Reshaping a minibinder for a Treponema Hpt domain

A lone tryptophan sits in a helix of our target, an Hpt domain-containing protein from Treponema lecithinolyticum. Around it lie leucines, alanines and a cysteine, bordered by acidic loops.

The target: MEENISIEFSQALAGLDGDKDLYKTLLDCWFEEKQFDKTVLEKLIAKDGKISAASYVHRMKGAAGALGAQALFKAAQELENILKEKTQGDIAKACEQMDMLYRKTNAALNAIRTNL

The starting binder, 93 residues long: DREERFARRPEDLIERLRVKIRRAARRRDARARRQAHRQFREVIQFLIDLAEDILRKTKDPEVKRRLRESIEALRELLERLDRLFRRAARRRS

This is the structural model for those sequences.
Amino acid sequence: MEENISIEFSQALAGLDGDKDLYKTLLDCWFEEKQFDKTVLEKLIAKDGKISAASYVHRMKGAAGALGAQALFKAAQELENILKEKTQGDIAKACEQMDMLYRKTNAALNAIRTNL
Amino acid sequence: DREERFARRPEDLIERLRVKIRRAARRRDARARRQAHRQFREVIQFLIDLAEDILRKTKDPEVKRRLRESIEALRELLERLDRLFRRAARRRS
Repeated sequence: MEENISIEFSQALAGLDGDKDLYKTLLDCWFEEKQFDKTVLEKLIAKDGKISAASYVHRMKGAAGALGAQALFKAAQELENILKEKTQGDIAKACEQMDMLYRKTNAALNAIRTNL
Repeated sequence: DREERFARRPEDLIERLRVKIRRAARRRDARARRQAHRQFREVIQFLIDLAEDILRKTKDPEVKRRLRESIEALRELLERLDRLFRRAARRRS
């Protein structure tokens, strides 16, 4: 996957009745805590199994969707499906992809936050 | 210990969400209503999850109390969201 991360800002904003201040408040909330940590996910897989790990990913997927972070949302959906054994895939590679997209998504969201 | 951003204004944020949710439920465009319903559900769940994460880490009893109250209010808002949009769909279909 390339390094181009696009945030569906206009679509997310339209869902919030055009309220830029509300969207910015949600961004502030997003950065208040780390939403994804590869090490936490790896420990969940090893200790509690893939279903618990899928729940962890599911939570971040929802938050990403709320902010219009569609690339991260799709990567989280794919990893969740692999962990639930609904699709086959390399968990380690999907985790690395998620970690990379998480960092790039944060950079894009922070750029939006700075311009609001 | 940066709970000040969320914990500082939870009531304001919840009230702003409540106002926006009521407005969105009144939209005549069914696709716009369904999109808004999904969007607000994700937002509310995100805030619940955030509050729970902060609650697990904080040691301050007053912050814990405020976070618990916010979680209860957000869960109530989530139920109201679903009820409101379900009624709107029946009235508009």

The binder meets this site with two helices and nearby loops. Every structure and every effect on binding here comes from computation, with no experiment behind it. Each mutant is built on the best design so far and compared with it, and its swaps carry forward only if it comes out ahead. Swaps come in groups, so explanations are inferences.

With Glu4Lys + Lys20Gln + Phe40Ser, does the binder hold the target any differently? Result: not really, by prediction. In the first helix, Gln20 gives up salt bridges to target Asp17 and Asp19 but hydrogen-bonds to the latter. In the second, Ser40 loses touch with target Leu16. A new salt bridge from Lys4, in the opening loop, to target Glu33 may offset these losses.

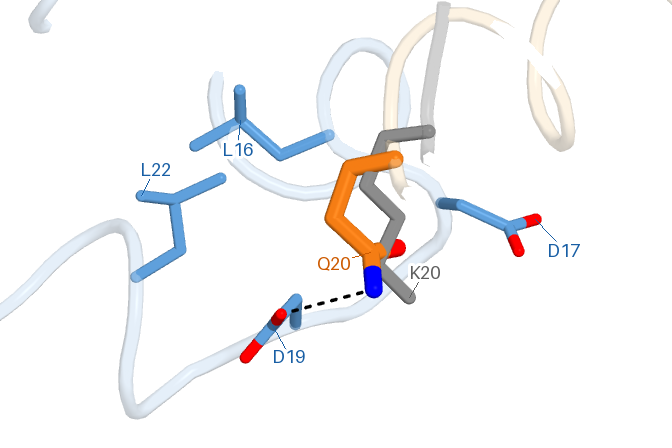
Lys20Gln near target Asp17 and Asp19, with the old side chain gray, the new one orange and target residues blue. Dashes in these pictures mark polar contacts in a single prediction; the discussion ignores those that don't recur across predictions.

Could Gln35Met + Leu47Ala + Lys57Arg cost the binder some grip? Result: yes, the predicted grip loosens sharply. All three lie in the second helix. Position 35 still only grazes the target, and Arg57 keeps the salt bridge to target Glu33. The likeliest culprit is Ala47, too short to reach target Leu26 and Cys29 as leucine did.

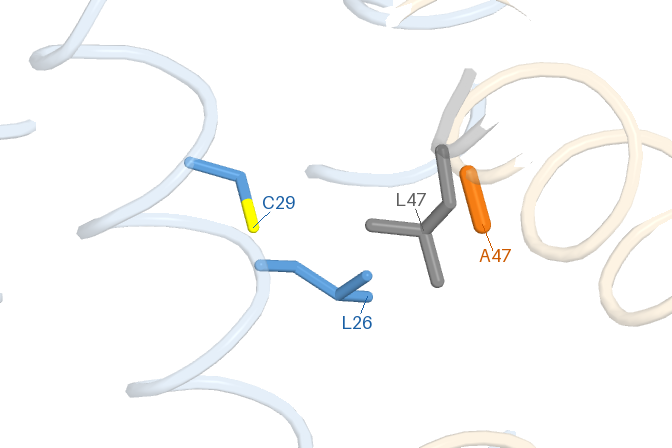
Leu47Ala beside target Leu26 and Cys29.

Does Arg2Gln + Arg5Leu + Glu42Val help or harm binding? Result: it harms predicted binding badly. In the opening loop, Gln2 changes little and Leu5 gains contact with target Thr25 and Cys29. In the second helix, however, valine cannot make Glu42's hydrogen bond to the backbone of target Ala66. Binder Asp49 also loses its salt bridge to target Arg59.

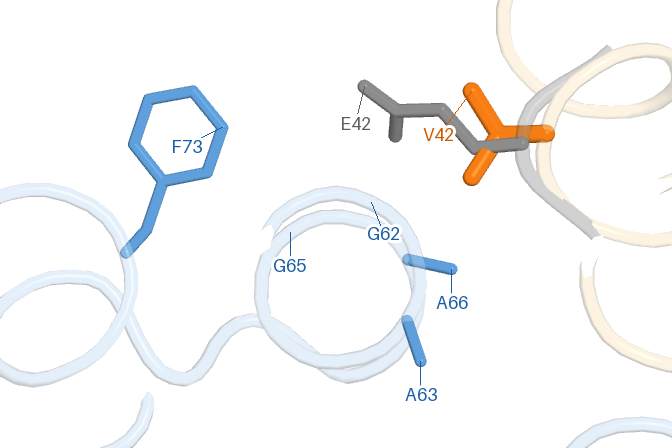
Glu42Val near target Gly62, Gly65 and Ala66.

How would binding shift with Glu42Gln + Asp49Glu? Result: it would likely weaken. Gln42 stays against target Gly65 and Ala66 without the backbone hydrogen bond, and the longer Glu49 touches target Arg59 without a salt bridge. Even conservative swaps can spoil the geometry that polar contacts need.

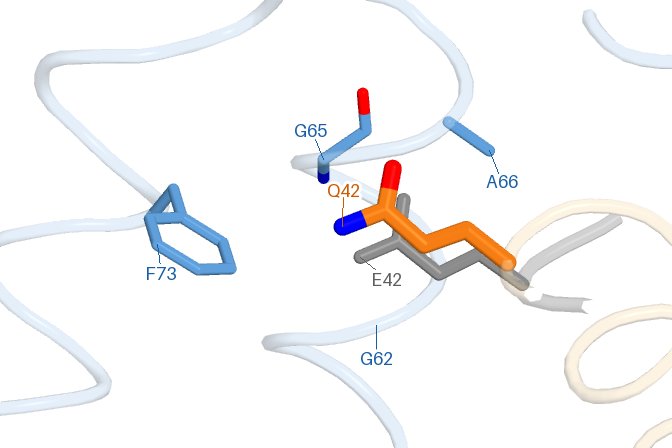
Glu42Gln near target Gly65 and Ala66.

Does Arg16Gln + Phe40Tyr + Ile54Tyr improve affinity? Result: no, predicted affinity drops. Tyr40 keeps the contact with target Leu16, and Tyr54, farther along the second helix, adds a hydrogen bond to target Glu32. But Gln16 loses the first helix's salt bridges to target Asp19 and Asp21 and its contact with target Leu22, which may outweigh that gain.

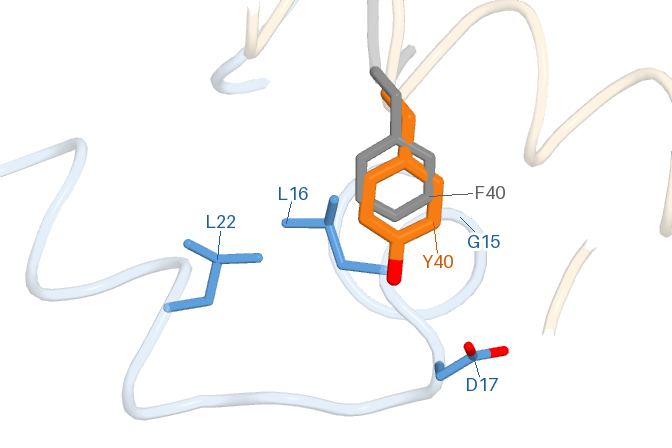
Phe40Tyr near target Gly15 and Leu16.

If we swap in Glu3Asp + Phe40Glu + Leu47Gly, does the hold change? Result: yes, the modelled hold weakens. Position 3 makes no lasting contact either way. Glu40 abandons target Leu16, while Gly47 has no side chain to offer target Leu26 and Cys29. Hydrophobic contact is lost, and glycine tends to destabilize helices too.

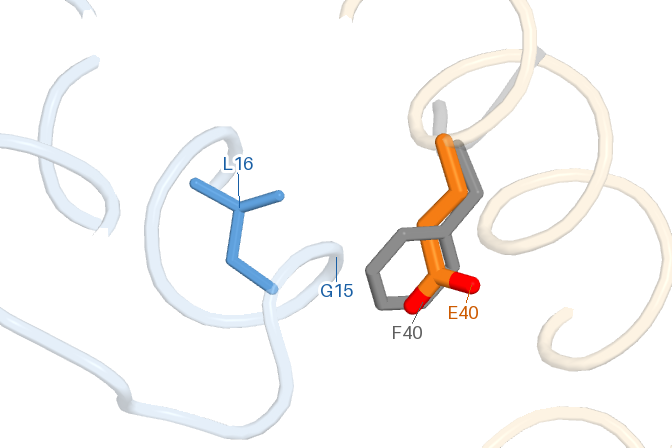
Phe40Glu beside target Gly15 and Leu16.

Could Arg5Glu + Phe46Leu loosen the grip? Result: yes, the computed grip is far weaker. Phe46, in the second helix, lay against target Cys29, Trp30 and Ala63. Leucine reaches target Leu26 and Ala63 but misses the cysteine and tryptophan, so it probably underfills this spot. Glu5 loses a faint contact with target Glu32, whose charge it now shares.

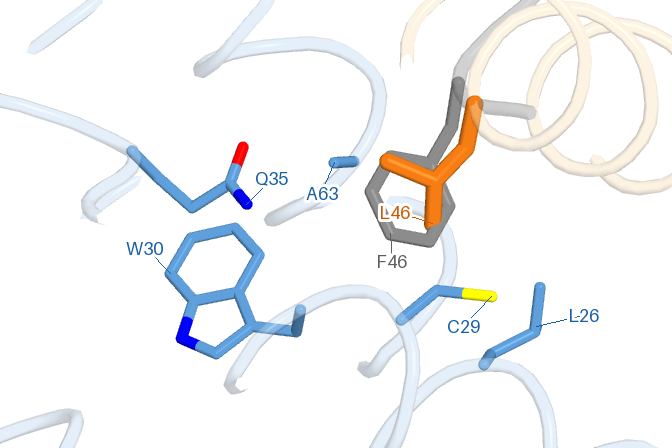
Phe46Leu among target Leu26, Cys29, Trp30 and Ala63.

Is Arg27Tyr + Gln39Ile + Phe46Trp a help or a harm? Result: it helps predicted binding, and this becomes the best design so far. Trp46 keeps the phenylalanine's contacts, adds target Leu26 and hydrogen-bonds to target Gln35. A larger ring with an NH donor seems well suited to a greasy hollow with a polar edge. Tyr27, in a loop, trades a salt bridge to target Asp17 for a hydrogen bond. Ile39, in the second helix, gives up backbone hydrogen bonds but still touches target Gly15. The group wins even though binder Glu42 loses its hydrogen bond and binder Asp49 its salt bridge.

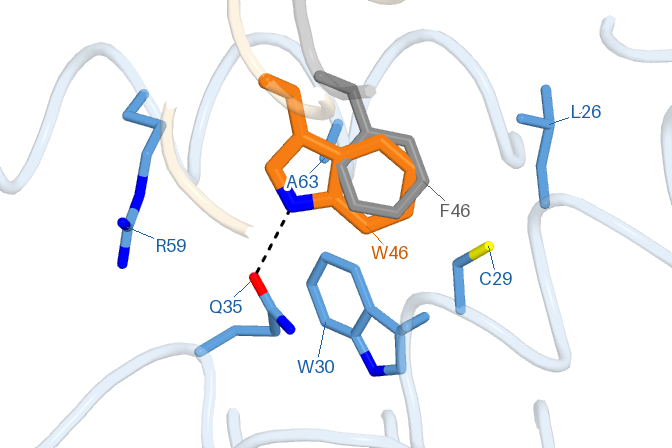
Phe46Trp among target Leu26, Cys29, Trp30, Gln35 and Ala63.

What would Glu42Tyr + Trp46Phe + Asp53Leu do to binding? Result: it would likely weaken a great deal. Phe46 surrenders target Leu26 and Gln35, and Leu53, two turns along the helix, cannot form aspartate's salt bridge to target Arg59. Tyr42 reaches target Phe73, apparently too little to compensate.

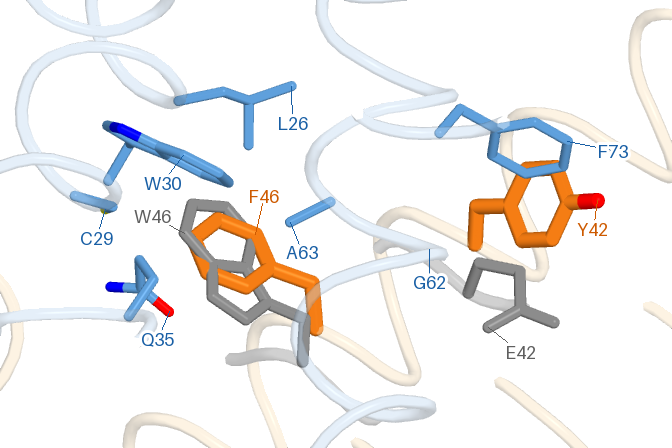
Trp46Phe and Glu42Tyr near target Trp30, Gln35, Gly62 and Phe73.

Does Arg2Lys + Arg28Pro raise affinity? Result: no, predicted affinity is about level. Arg2 only brushed target Glu32, Arg28 had no lasting partner, and neither replacement finds one. These loop positions seem peripheral.

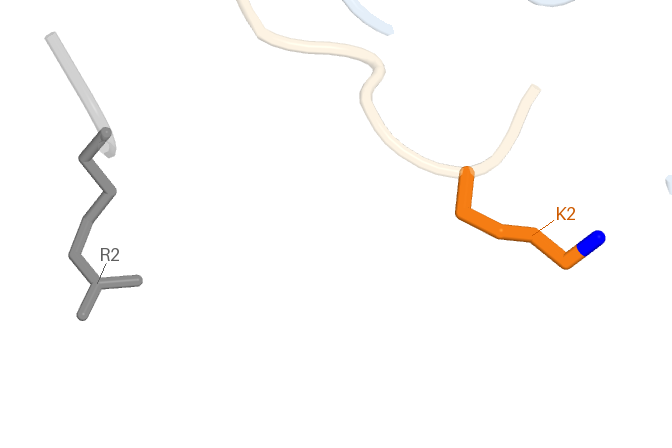
Arg2Lys, with the old binder laid onto the new pose and no target residue close enough to draw.

With Arg16Asn + Trp46Arg + Leu50Arg, does the binder hold on differently? Result: yes, it is predicted to hold less well, and in a different pose. Asn16 loses target Leu22. Arg46 and Arg50 form salt bridges to target Glu33 and Glu32, respectively, but most of their predecessors' hydrophobic contact disappears. Charge pairs at the rim appear a poor substitute for a filled center.

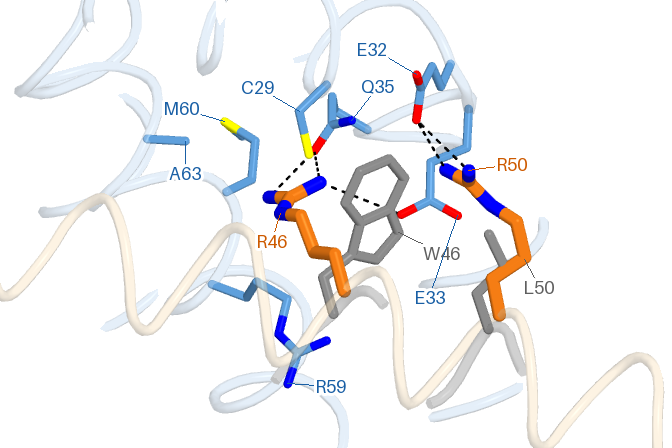
Trp46Arg and Leu50Arg near target Cys29, Glu32 and Glu33, with the old binder laid onto the new pose.

Might Leu13His + Lys20His + Glu42Thr cost some grip? Result: yes, the modelled grip slackens greatly. In the first helix, His13 keeps target Thr25 but loses Leu26, and His20 replaces the salt bridges to target Asp17 and Asp19 with hydrogen bonds. Thr42 still meets target Gly62. Glutamine at 20 was tolerated earlier, so the lost charge may not be the whole story.

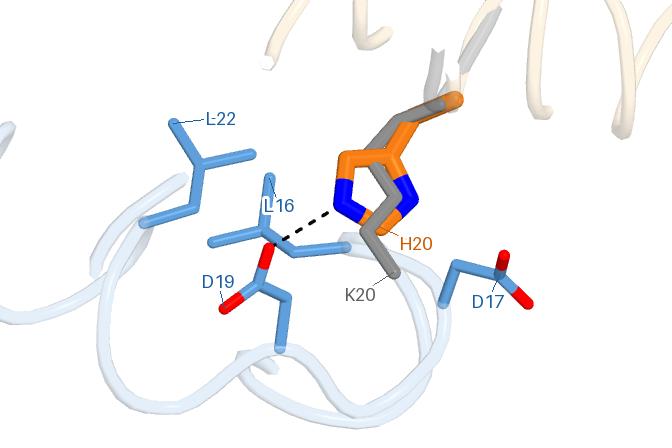
Lys20His near target Asp17 and Asp19.

Does Lys20Phe + Trp46Asp help or hurt? Result: it hurts predicted binding severely. The complex has no reliable modelled arrangement, so new contacts cannot be read. Plausibly, phenylalanine is a poor partner for the target's aspartates, and a small acid cannot replace the large ring beside target Trp30.

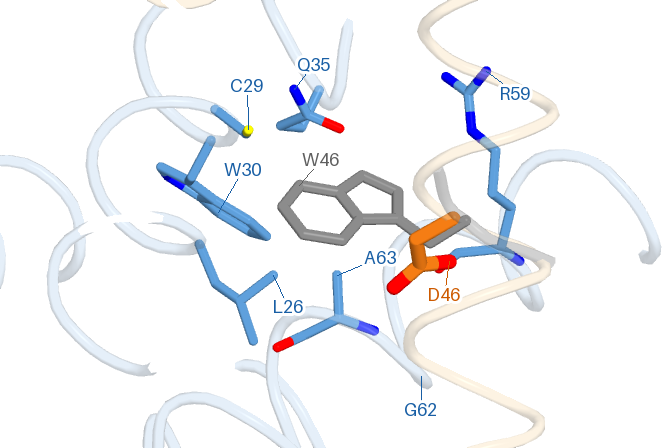
Trp46Asp near target Cys29, Trp30 and Gln35, with the mutant laid onto the earlier design's pose.

Where would Tyr27Leu + Leu47Ala take binding? Result: it would probably fall a long way. Leu27 cannot hydrogen-bond to target Asp17, and Ala47 again leaves target Leu26 and Cys29 untouched. Binder Ile39 and Phe40 lose their contacts as well, suggesting that the damage spreads along the helix.

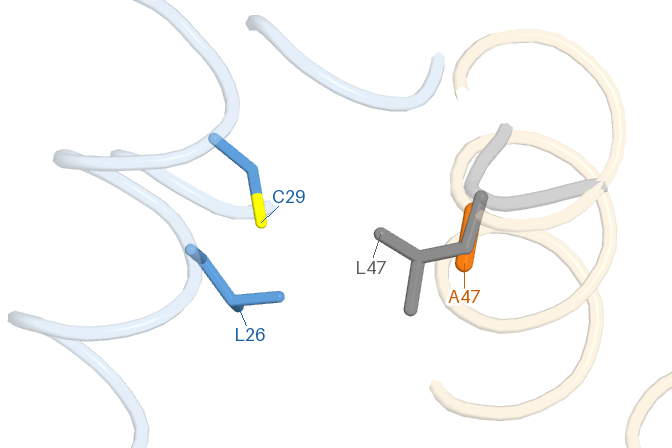
Leu47Ala beside target Leu26 and Cys29.

Is affinity improved by Arg23Gln + Val43Lys + Asp49Asn? Result: no, predicted affinity plunges, and the binder's placement is uncertain. Previously, Arg23 in the first helix paired with target Asp17, while Val43 and Asp49 in the second touched target Leu26 and Arg59. Forcing a charged lysine against that leucine is a plausible cause.

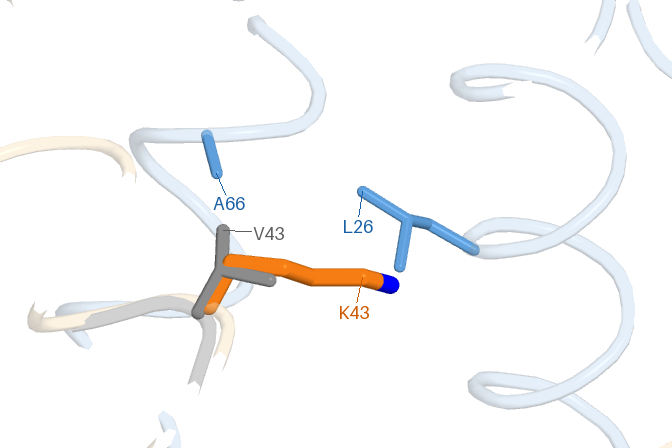
Val43Lys near target Leu26 and Ala66, with the mutant laid onto the earlier design's pose.

If the binder takes Arg5Met + Arg9Leu + Phe40Lys, does its hold change? Result: yes, the computed hold is much poorer. Met5 adds contact with target Cys29, and Leu9 finds no partner. Lys40 leaves target Leu16 for a salt bridge to target Asp17, which binder Lys20 then loses. The opening loop's backbone hydrogen bond from Phe6 to target Glu32 also goes. Since serine at 40 was tolerated, this rearrangement may matter more than the missing ring.

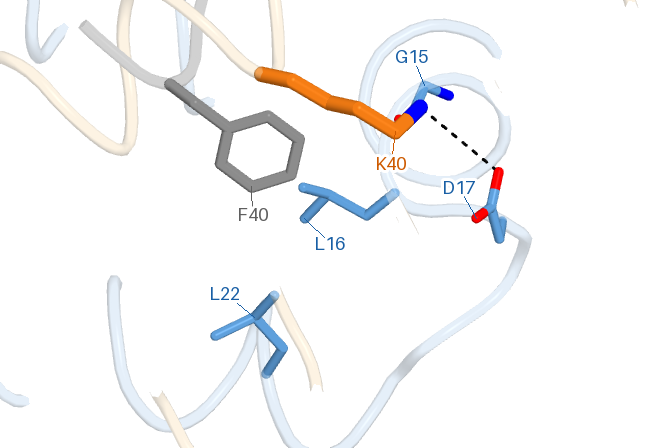
Phe40Lys near target Gly15, Leu16 and Asp17.

Could Arg9Leu + Phe40Leu + Trp46Phe weaken the grip? Result: yes, the predicted grip loosens. Leu9 again sits idle, Leu40 only skims target Gly15 and Leu16, and binder Phe6 loses its backbone hydrogen bond. Phe46 keeps the hydrophobic partners but not target Gln35, hinting that tryptophan offers more than bulk.

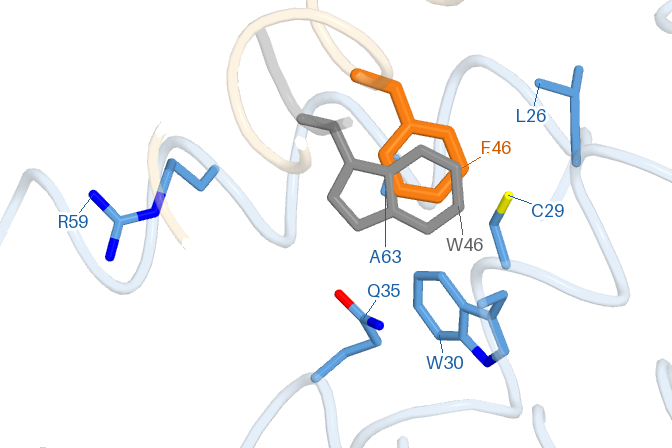
Trp46Phe among target Leu26, Cys29, Trp30 and Gln35.

Does Arg16His + Arg23Tyr help or harm? Result: it helps predicted binding, giving a new best design so far. By this stage Arg16 touched only target Leu22. His16 keeps that contact, rests against target Asp21 and hydrogen-bonds to target Asp19, so a compact polar ring seems to suit this ledge. Tyr23 drops the salt bridge to target Asp17 and gains no steady partner. The contacts point toward histidine, though neither swap is tested alone.

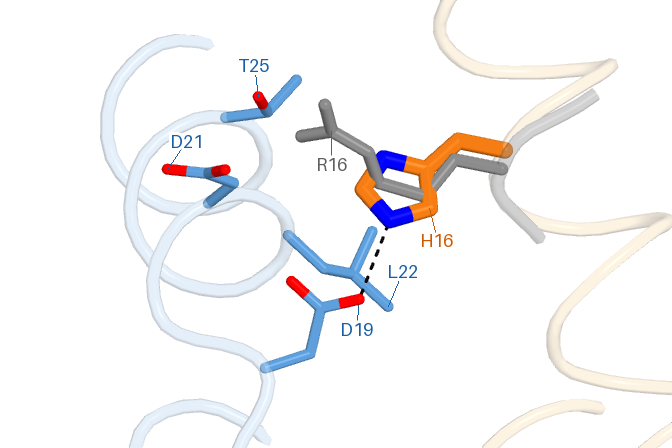
Arg16His near target Asp19, Asp21 and Leu22.

How would binding respond to Glu4Met + Leu17Phe + Ile39Arg? Result: it would likely weaken substantially. Met4 stays clear of the target, and Arg39 moves from target Gly15 to Ala66. Phe17 still meets target Leu22, but its binder neighbor His16 loses target Asp21 and Leu22, perhaps crowded by the larger ring.

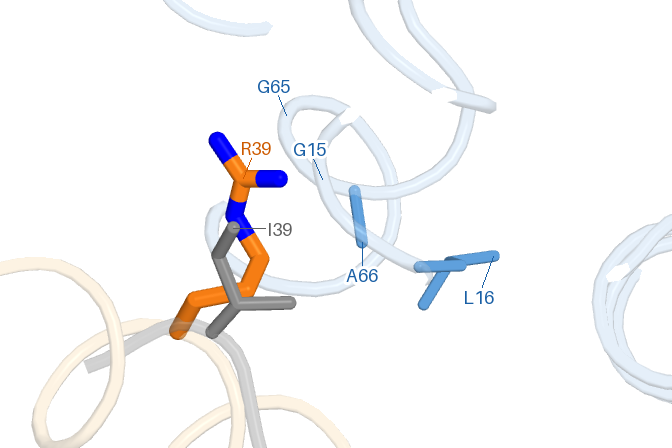
Ile39Arg near target Gly15 and Ala66.

The best design overall carries Arg16His + Arg23Tyr + Arg27Tyr + Gln39Ile + Phe46Trp. Its modelled interface is confident, and its predicted binding is far better than the starting binder's.

The final sequence: DREERFARRPEDLIEHLRVKIRYAARYRDARARRQAHRIFREVIQWLIDLAEDILRKTKDPEVKRRLRESIEALRELLERLDRLFRRAARRRS

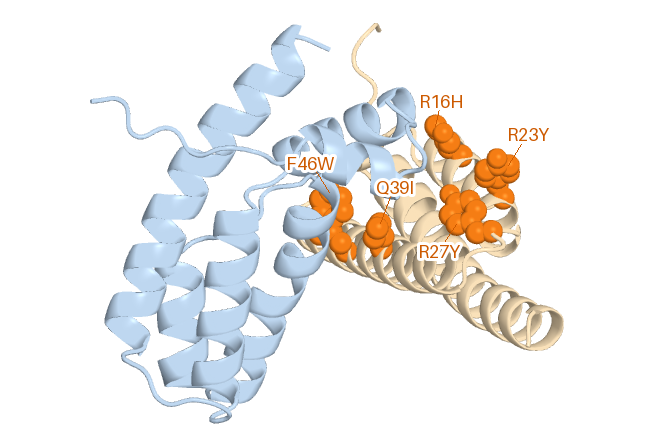
The final complex, with the target pale blue, the binder pale orange and side chains that differ from the start as orange spheres.

So what does this target want? The predictions favor tryptophan at binder position 46, lying against target Leu26, Cys29, Trp30 and Ala63 and hydrogen-bonding to target Gln35. Around it they favor hydrophobic side chains: Leu13, Leu17, Val43, Leu47 and Leu50, with Ile39 and Phe40 covering target Gly15 and Leu16.

At the rim they favor polar partners: binder His16, Lys20 and Tyr27 for the target's Asp17, Asp19 and Asp21, binder Asp53 for target Arg59, and binder Lys57 for target Glu33. Glu42 and Asp49 are worth keeping, since every mutant that replaces either fares worse, though always alongside other swaps. The predictions argue against shrinking 46 or 47 and against putting charge at 40, 43, 46 or 50, even where it buys a salt bridge.